# Mutations at the interface of a nanobody and a FeoA family protein

The target is a FeoA family protein from Thermodesulfobacteriaceae: MPKLSKVNLGKRVKVVSVEGPPSVKQRLKEMGITPGVELQIVRIAPLADPVDVEVRGYHLSIRKKEAELIEVEVIG

The starting nanobody, numbered sequentially along its chain, is: DVQLVESGGGLVQPGGSLRLSCAASGFTSSIKLMSWFRQAPGKEREFIGAIDLFIDMTVYADSEKGRFTISRDNSKNTLYLQMNSLRPEDTAVYYCAAGRKGHPMYPSSYDYWGQGTLVTVSS

In silico complex, binder last:
Amino acid sequence: MPKLSKVNLGKRVKVVSVEGPPSVKQRLKEMGITPGVELQIVRIAPLADPVDVEVRGYHLSIRKKEAELIEVEVIG
Amino acid sequence: DVQLVESGGGLVQPGGSLRLSCAASGFTSSIKLMSWFRQAPGKEREFIGAIDLFIDMTVYADSEKGRFTISRDNSKNTLYLQMNSLRPEDTAVYYCAAGRKGHPMYPSSYDYWGQGTLVTVSS
């Protein structure tokens, strides 16, 4: 299962798990990054930081260090 | 005390640009979110976008895709909203907000609100 930080532009993914310290996991959960959520990779900045994803109803700009904590399954 | 003061509102022509500022003071380490909302006459308060100050993640409402950019200075005391390609329907009072926890899209996540700055988009 790749990390979100390694997924190519344009792919759609499903969140499998979130790693990291409990405080970081809690903030990511509050931002809507939880297992089963689908994300679309819509932009990757230079050096892959940040990565922009679309979730139903909003967009997230995720820094590389947080994207490295998010395990995903590529679904499209 | 936490205080938020918006500035930069005014009259602008359709297609124009405007940059709003939110000067913050009195923040404690418990403040995790800063955001922009707007409210047009006769409408509900609408989420524009937010930044999570702890994990430095930015969130935007889909309706504002590509036209608006949120940023902040390195001190974390000033939040900006860059608005481009403005349309008459962007006319609203724009509010800065700050909160301790919760999902950024909900007004209930925010404990502190500024007084607002009026943006009018009209020829």

All structures and changes in binding described here are predicted, not measured.

## CDR2 and its aromatic and charged partners

In the first trial, the binder mutation V59→Y is predicted to weaken binding. This CDR2 valine rests against target M31, Y58 and L60, and with tyrosine the complex cannot be modelled reliably. The hydrophobic patch probably suits a compact side chain better than a large ring.

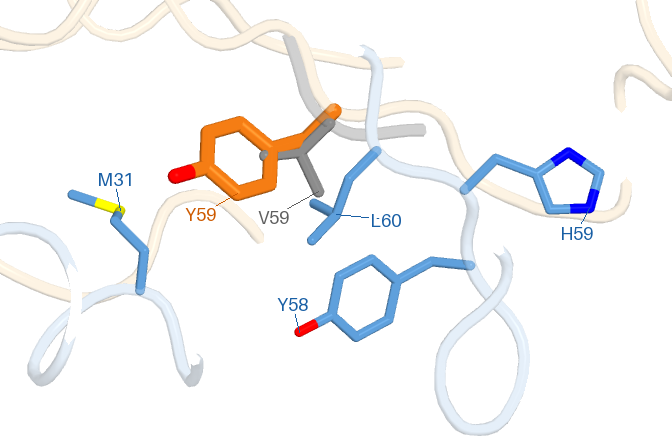
Binder V59→Y beside target M31, Y58, H59 and L60, with the old side chain gray, the new one orange and the target residues blue. Each close-up shows one of several predicted models, with close polar atoms joined by dashes; only those that persist from model to model count as bonds in the text.

With D52→I + H103→N, the binder is expected to engage the target far less readily. Originally, binder D52 forms a salt bridge with target R27 and touches M31, while H103 in CDR3 lies against target Y58. The variant has no dependable placement. Loss of the charge pair is a plausible cause, although this trial cannot separate the mutations.

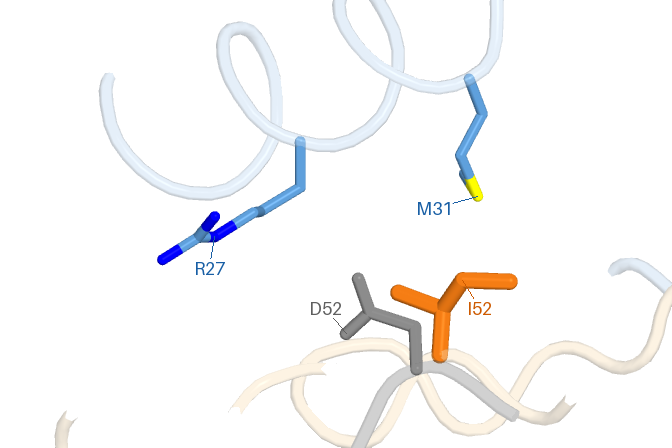
Binder D52→I with target R27 and M31.

The predicted consequence of D56→S is roughly preserved binding. The salt bridge to target R63 gives way to marginal contact with S61 and R63. Elsewhere, binder G102 gains a backbone hydrogen bond to target R27, and binder V59 loses contact with target M31. This salt bridge appears dispensable, but the starting design remains the running best.

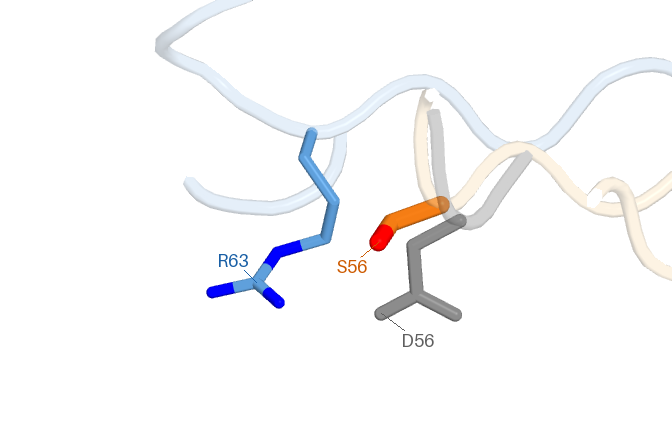
Binder D56→S with target R63.

## The loops facing the target helix

The K101→G variant is predicted to bind better and becomes the running best. Both lysine and glycine at this CDR3 position only graze target R27 and E30, so the contacts do not explain the gain. Removing a positive charge near R27, or allowing the loop new conformations, might contribute.

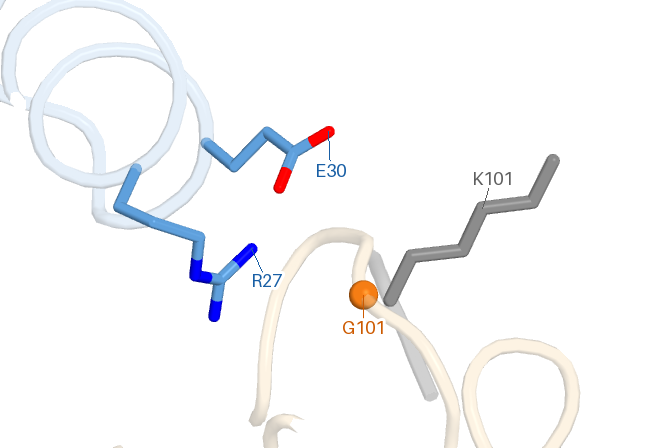
Binder K101→G with target R27 and E30.

On this background, P104→Y is computed to weaken binding greatly. The CDR3 proline sits against target M31, whereas the tyrosine variant yields no trustworthy complex. With its present neighbours, the loop may be unable to accommodate the larger ring.

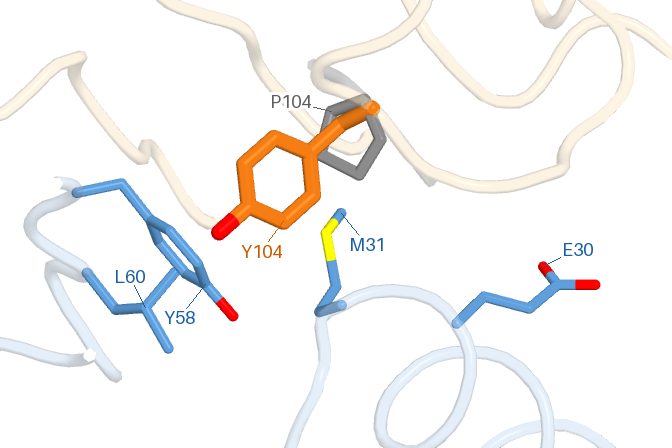
Binder P104→Y, laid onto the earlier design's pose, with target E30, M31, Y58 and L60.

Carrying D52→S, the nanobody is predicted to bind much less readily. Its placement becomes uncertain, so no new contacts can be assigned. Serine is polar but short and neutral, and probably cannot replace the aspartate's pairing with target R27 or its packing against M31.

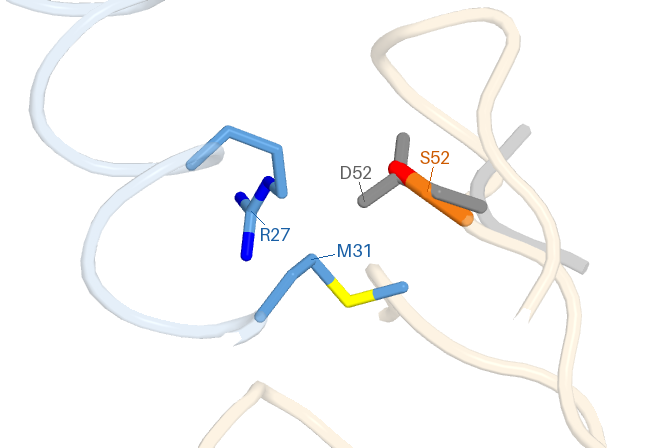
Binder D52→S with target R27 and M31.

The modelled effect of D52→N is a large loss of binding, again without a reliable complex. Asparagine keeps nearly the size and shape of aspartate while removing its charge. The result therefore suggests that the negative charge facing target R27 is what matters.

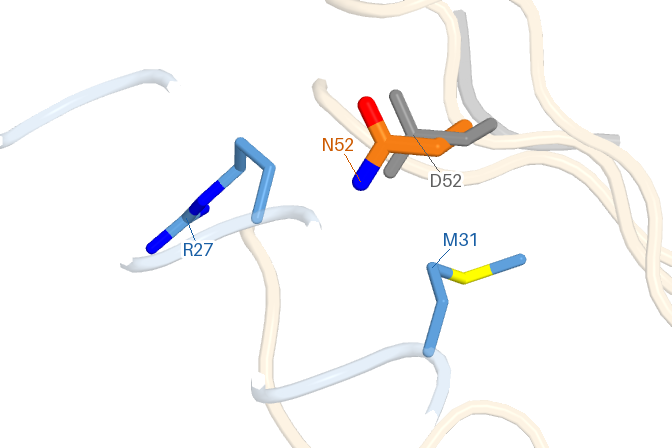
Binder D52→N with target R27 and M31.

The G102→V variant is expected to bind worse. In the running best, this CDR3 glycine makes a backbone hydrogen bond to target E30. Valine merely leans on E30, and binder H103 also loses its contact with target Y58. A branched side chain may push the loop out of a conformation that glycine permits.

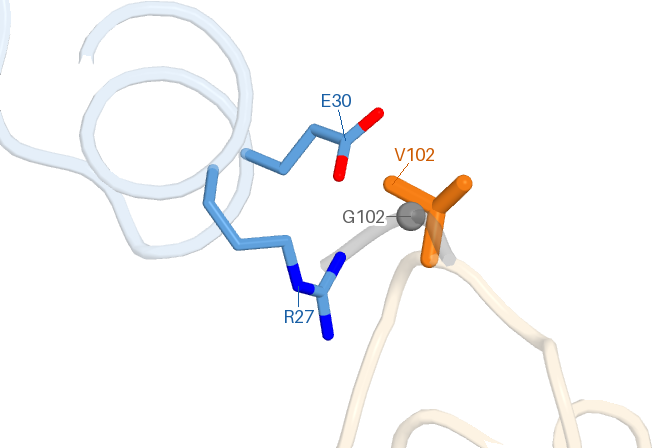
Binder G102→V with target R27 and E30.

## Between the target helix and strand

The pair L33→E + M105→W is predicted to leave binding about unchanged and is not retained. In CDR1, a leucine that skims target R27 and M31 becomes a glutamate that forms a salt bridge with R27. In CDR3, tryptophan keeps methionine's contact with target Y58 and also reaches M31. Binder F47, D52 and M57 gain packing against target Y58, R27 and I33, respectively, while binder H103 parts from Y58. Added contacts thus need not improve the prediction.

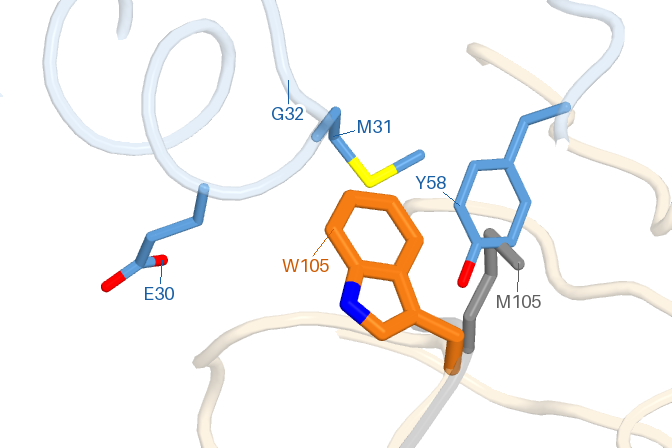
Binder M105→W with target E30, M31, G32 and Y58.

With D52→Q + D56→Y, the binder is modelled as engaging the target less readily. Glutamine lies against target R27 and M31 without a salt bridge, and tyrosine trades the bridge to target R63 for faint contact with S61 and R63. Binder H103 again loses target Y58. Since serine is tolerated at position 56, position 52 is the likelier cause, although the tyrosine is not tested alone.

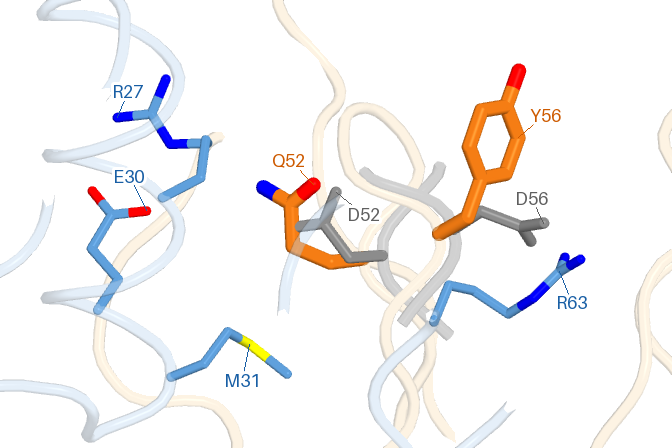
Binder D52→Q + D56→Y with target R27, E30, M31 and R63.

The computed consequence of M57→L is weakened binding. This CDR2 methionine spans target M31 in the helix and L60 and I62 in the strand. Leucine retains M31 and I62 but loses L60, which suggests that the site needs the reach of an unbranched chain as well as hydrophobicity.

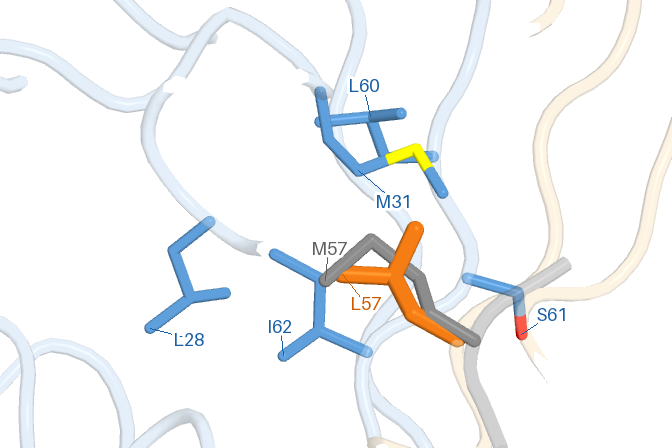
Binder M57→L with target L28, M31, L60, S61 and I62.

The H103→N + M105→R variant is predicted to bind far better and, with K101→G retained, becomes the running best. Both original CDR3 residues lie against target Y58. Afterwards, arginine holds that contact while asparagine only brushes target E30, and binder D52 and M57 gain packing against target R27 and I33, respectively. Arginine's long chain and flat cationic group can suit an aromatic partner, but neither mutation can be credited alone. The tolerance of N103 here also points to D52→I as the problem in the second trial.

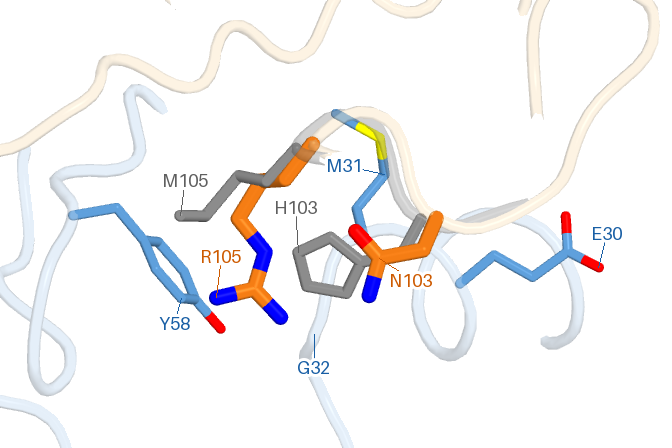
Binder H103→N + M105→R with target E30, M31, G32 and Y58.

## Hydrophobic contacts along the helix

The mutation F54→L is predicted to strengthen binding and is carried forward. Leucine touches the same target residues as phenylalanine, namely S23, V24 and R27. Neighbouring binder I55 now also reaches target V24, while binder D56 loses its salt bridge to target R63. The smaller side chain may let CDR2 settle more closely against the helix.

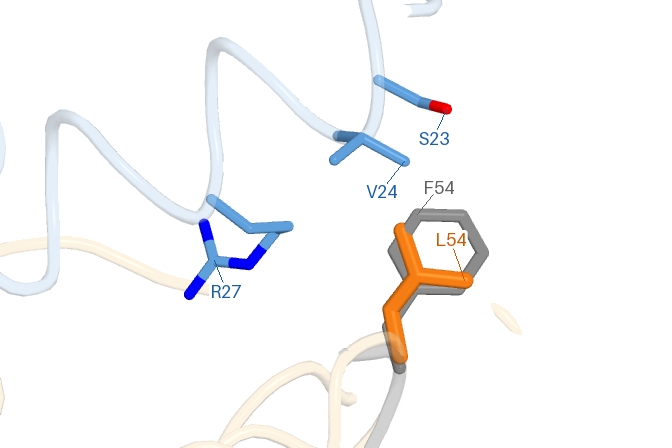
Binder F54→L with target S23, V24 and R27.

Given P104→I, the nanobody is expected to bind less readily. Isoleucine keeps proline's contact with target M31, and binder L33 now packs there too, so the contacts leave the decline unexplained. Branching close to the backbone may fit this loop poorly.

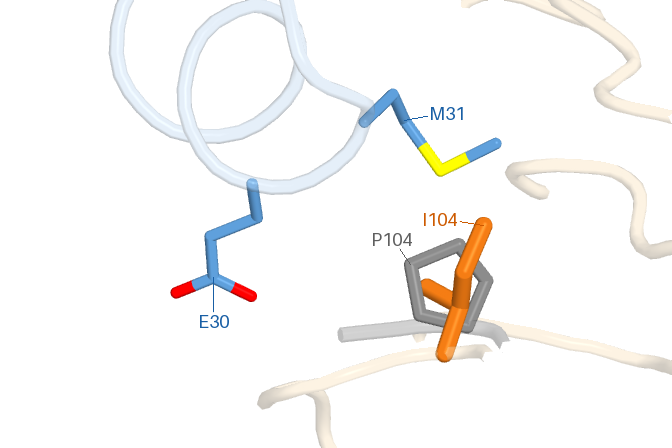
Binder P104→I with target E30 and M31.

The predicted result of I55→L + M57→F is greatly weakened binding. In the running best, binder I55 meets target V24, R27, L28 and E66, and binder M57 meets target M31, I33, L60 and I62. The variant cannot be placed with confidence. Both replacements are hydrophobic, so shape is the likely difficulty, though either or both could be responsible.

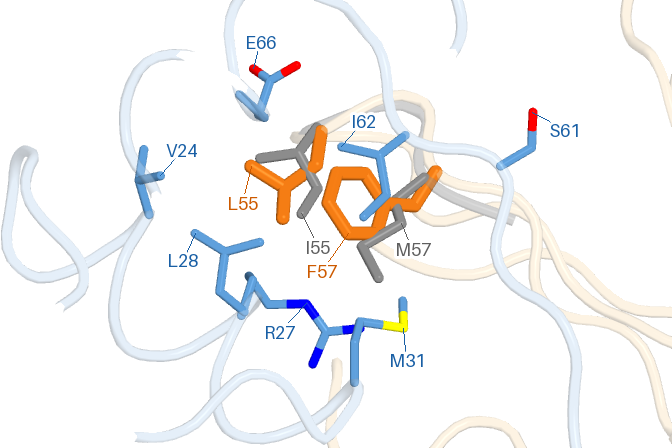
Binder I55→L + M57→F with target V24, R27, L28, M31, S61, I62 and E66.

The P104→Y variant of the current running best is predicted to bind about equally well, and proline stays. Tyrosine keeps the contact with target M31 and adds Y58, while binder L33 also gains M31. The same mutation is highly unfavorable before H103→N, M105→R and F54→L are present, so its effect depends on background. The altered neighbours in CDR3 may make room for the ring.

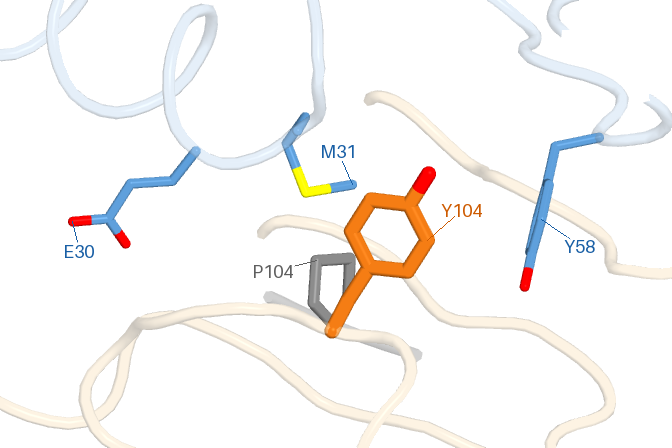
Binder P104→Y with target E30, M31 and Y58.

## The interface as a whole

The best design carries F54→L + K101→G + H103→N + M105→R and has a confidently modelled interface. It is predicted to bind far better than the start, and its sequence is: DVQLVESGGGLVQPGGSLRLSCAASGFTSSIKLMSWFRQAPGKEREFIGAIDLLIDMTVYADSEKGRFTISRDNSKNTLYLQMNSLRPEDTAVYYCAAGRGGNPRYPSSYDYWGQGTLVTVSS

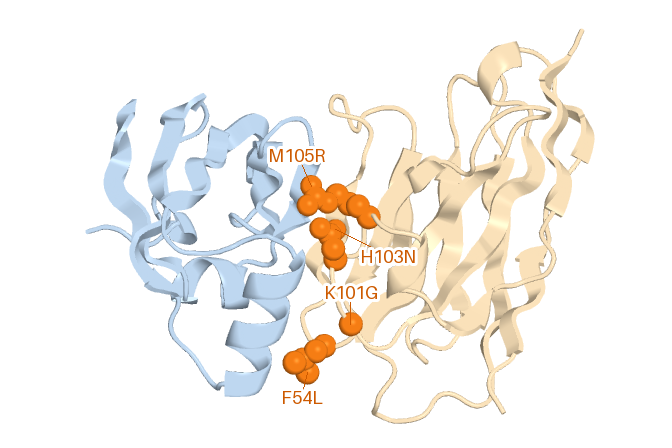
The final complex, with the target pale blue, the binder pale orange and the side chains that differ from the start shown as orange spheres.

The predictions favor a binder whose CDR2 covers the target's helix and adjacent strand. They prefer aspartate at binder position 52, opposite target R27, and hydrophobic side chains of particular shapes nearby: leucine at 54, isoleucine at 55, a long, flexible methionine at 57 and a compact valine at 59. Binder T58 and Y60, untested here, add backbone hydrogen bonds to target S61 and H59. The salt bridge from binder D56 appears optional.

In CDR3, the predictions favor glycines at 101 and 102 near target E30, proline at 104 against target M31, and asparagine at 103 together with an arginine at 105 that lies against target Y58. They disfavor removing the charge at binder position 52, placing tyrosine at 59 or leucine at 57, and combining leucine at 55 with phenylalanine at 57. They also disfavor valine at 102 and isoleucine at 104, and tolerate tyrosine at 104 only in the later background, where it brings no clear gain.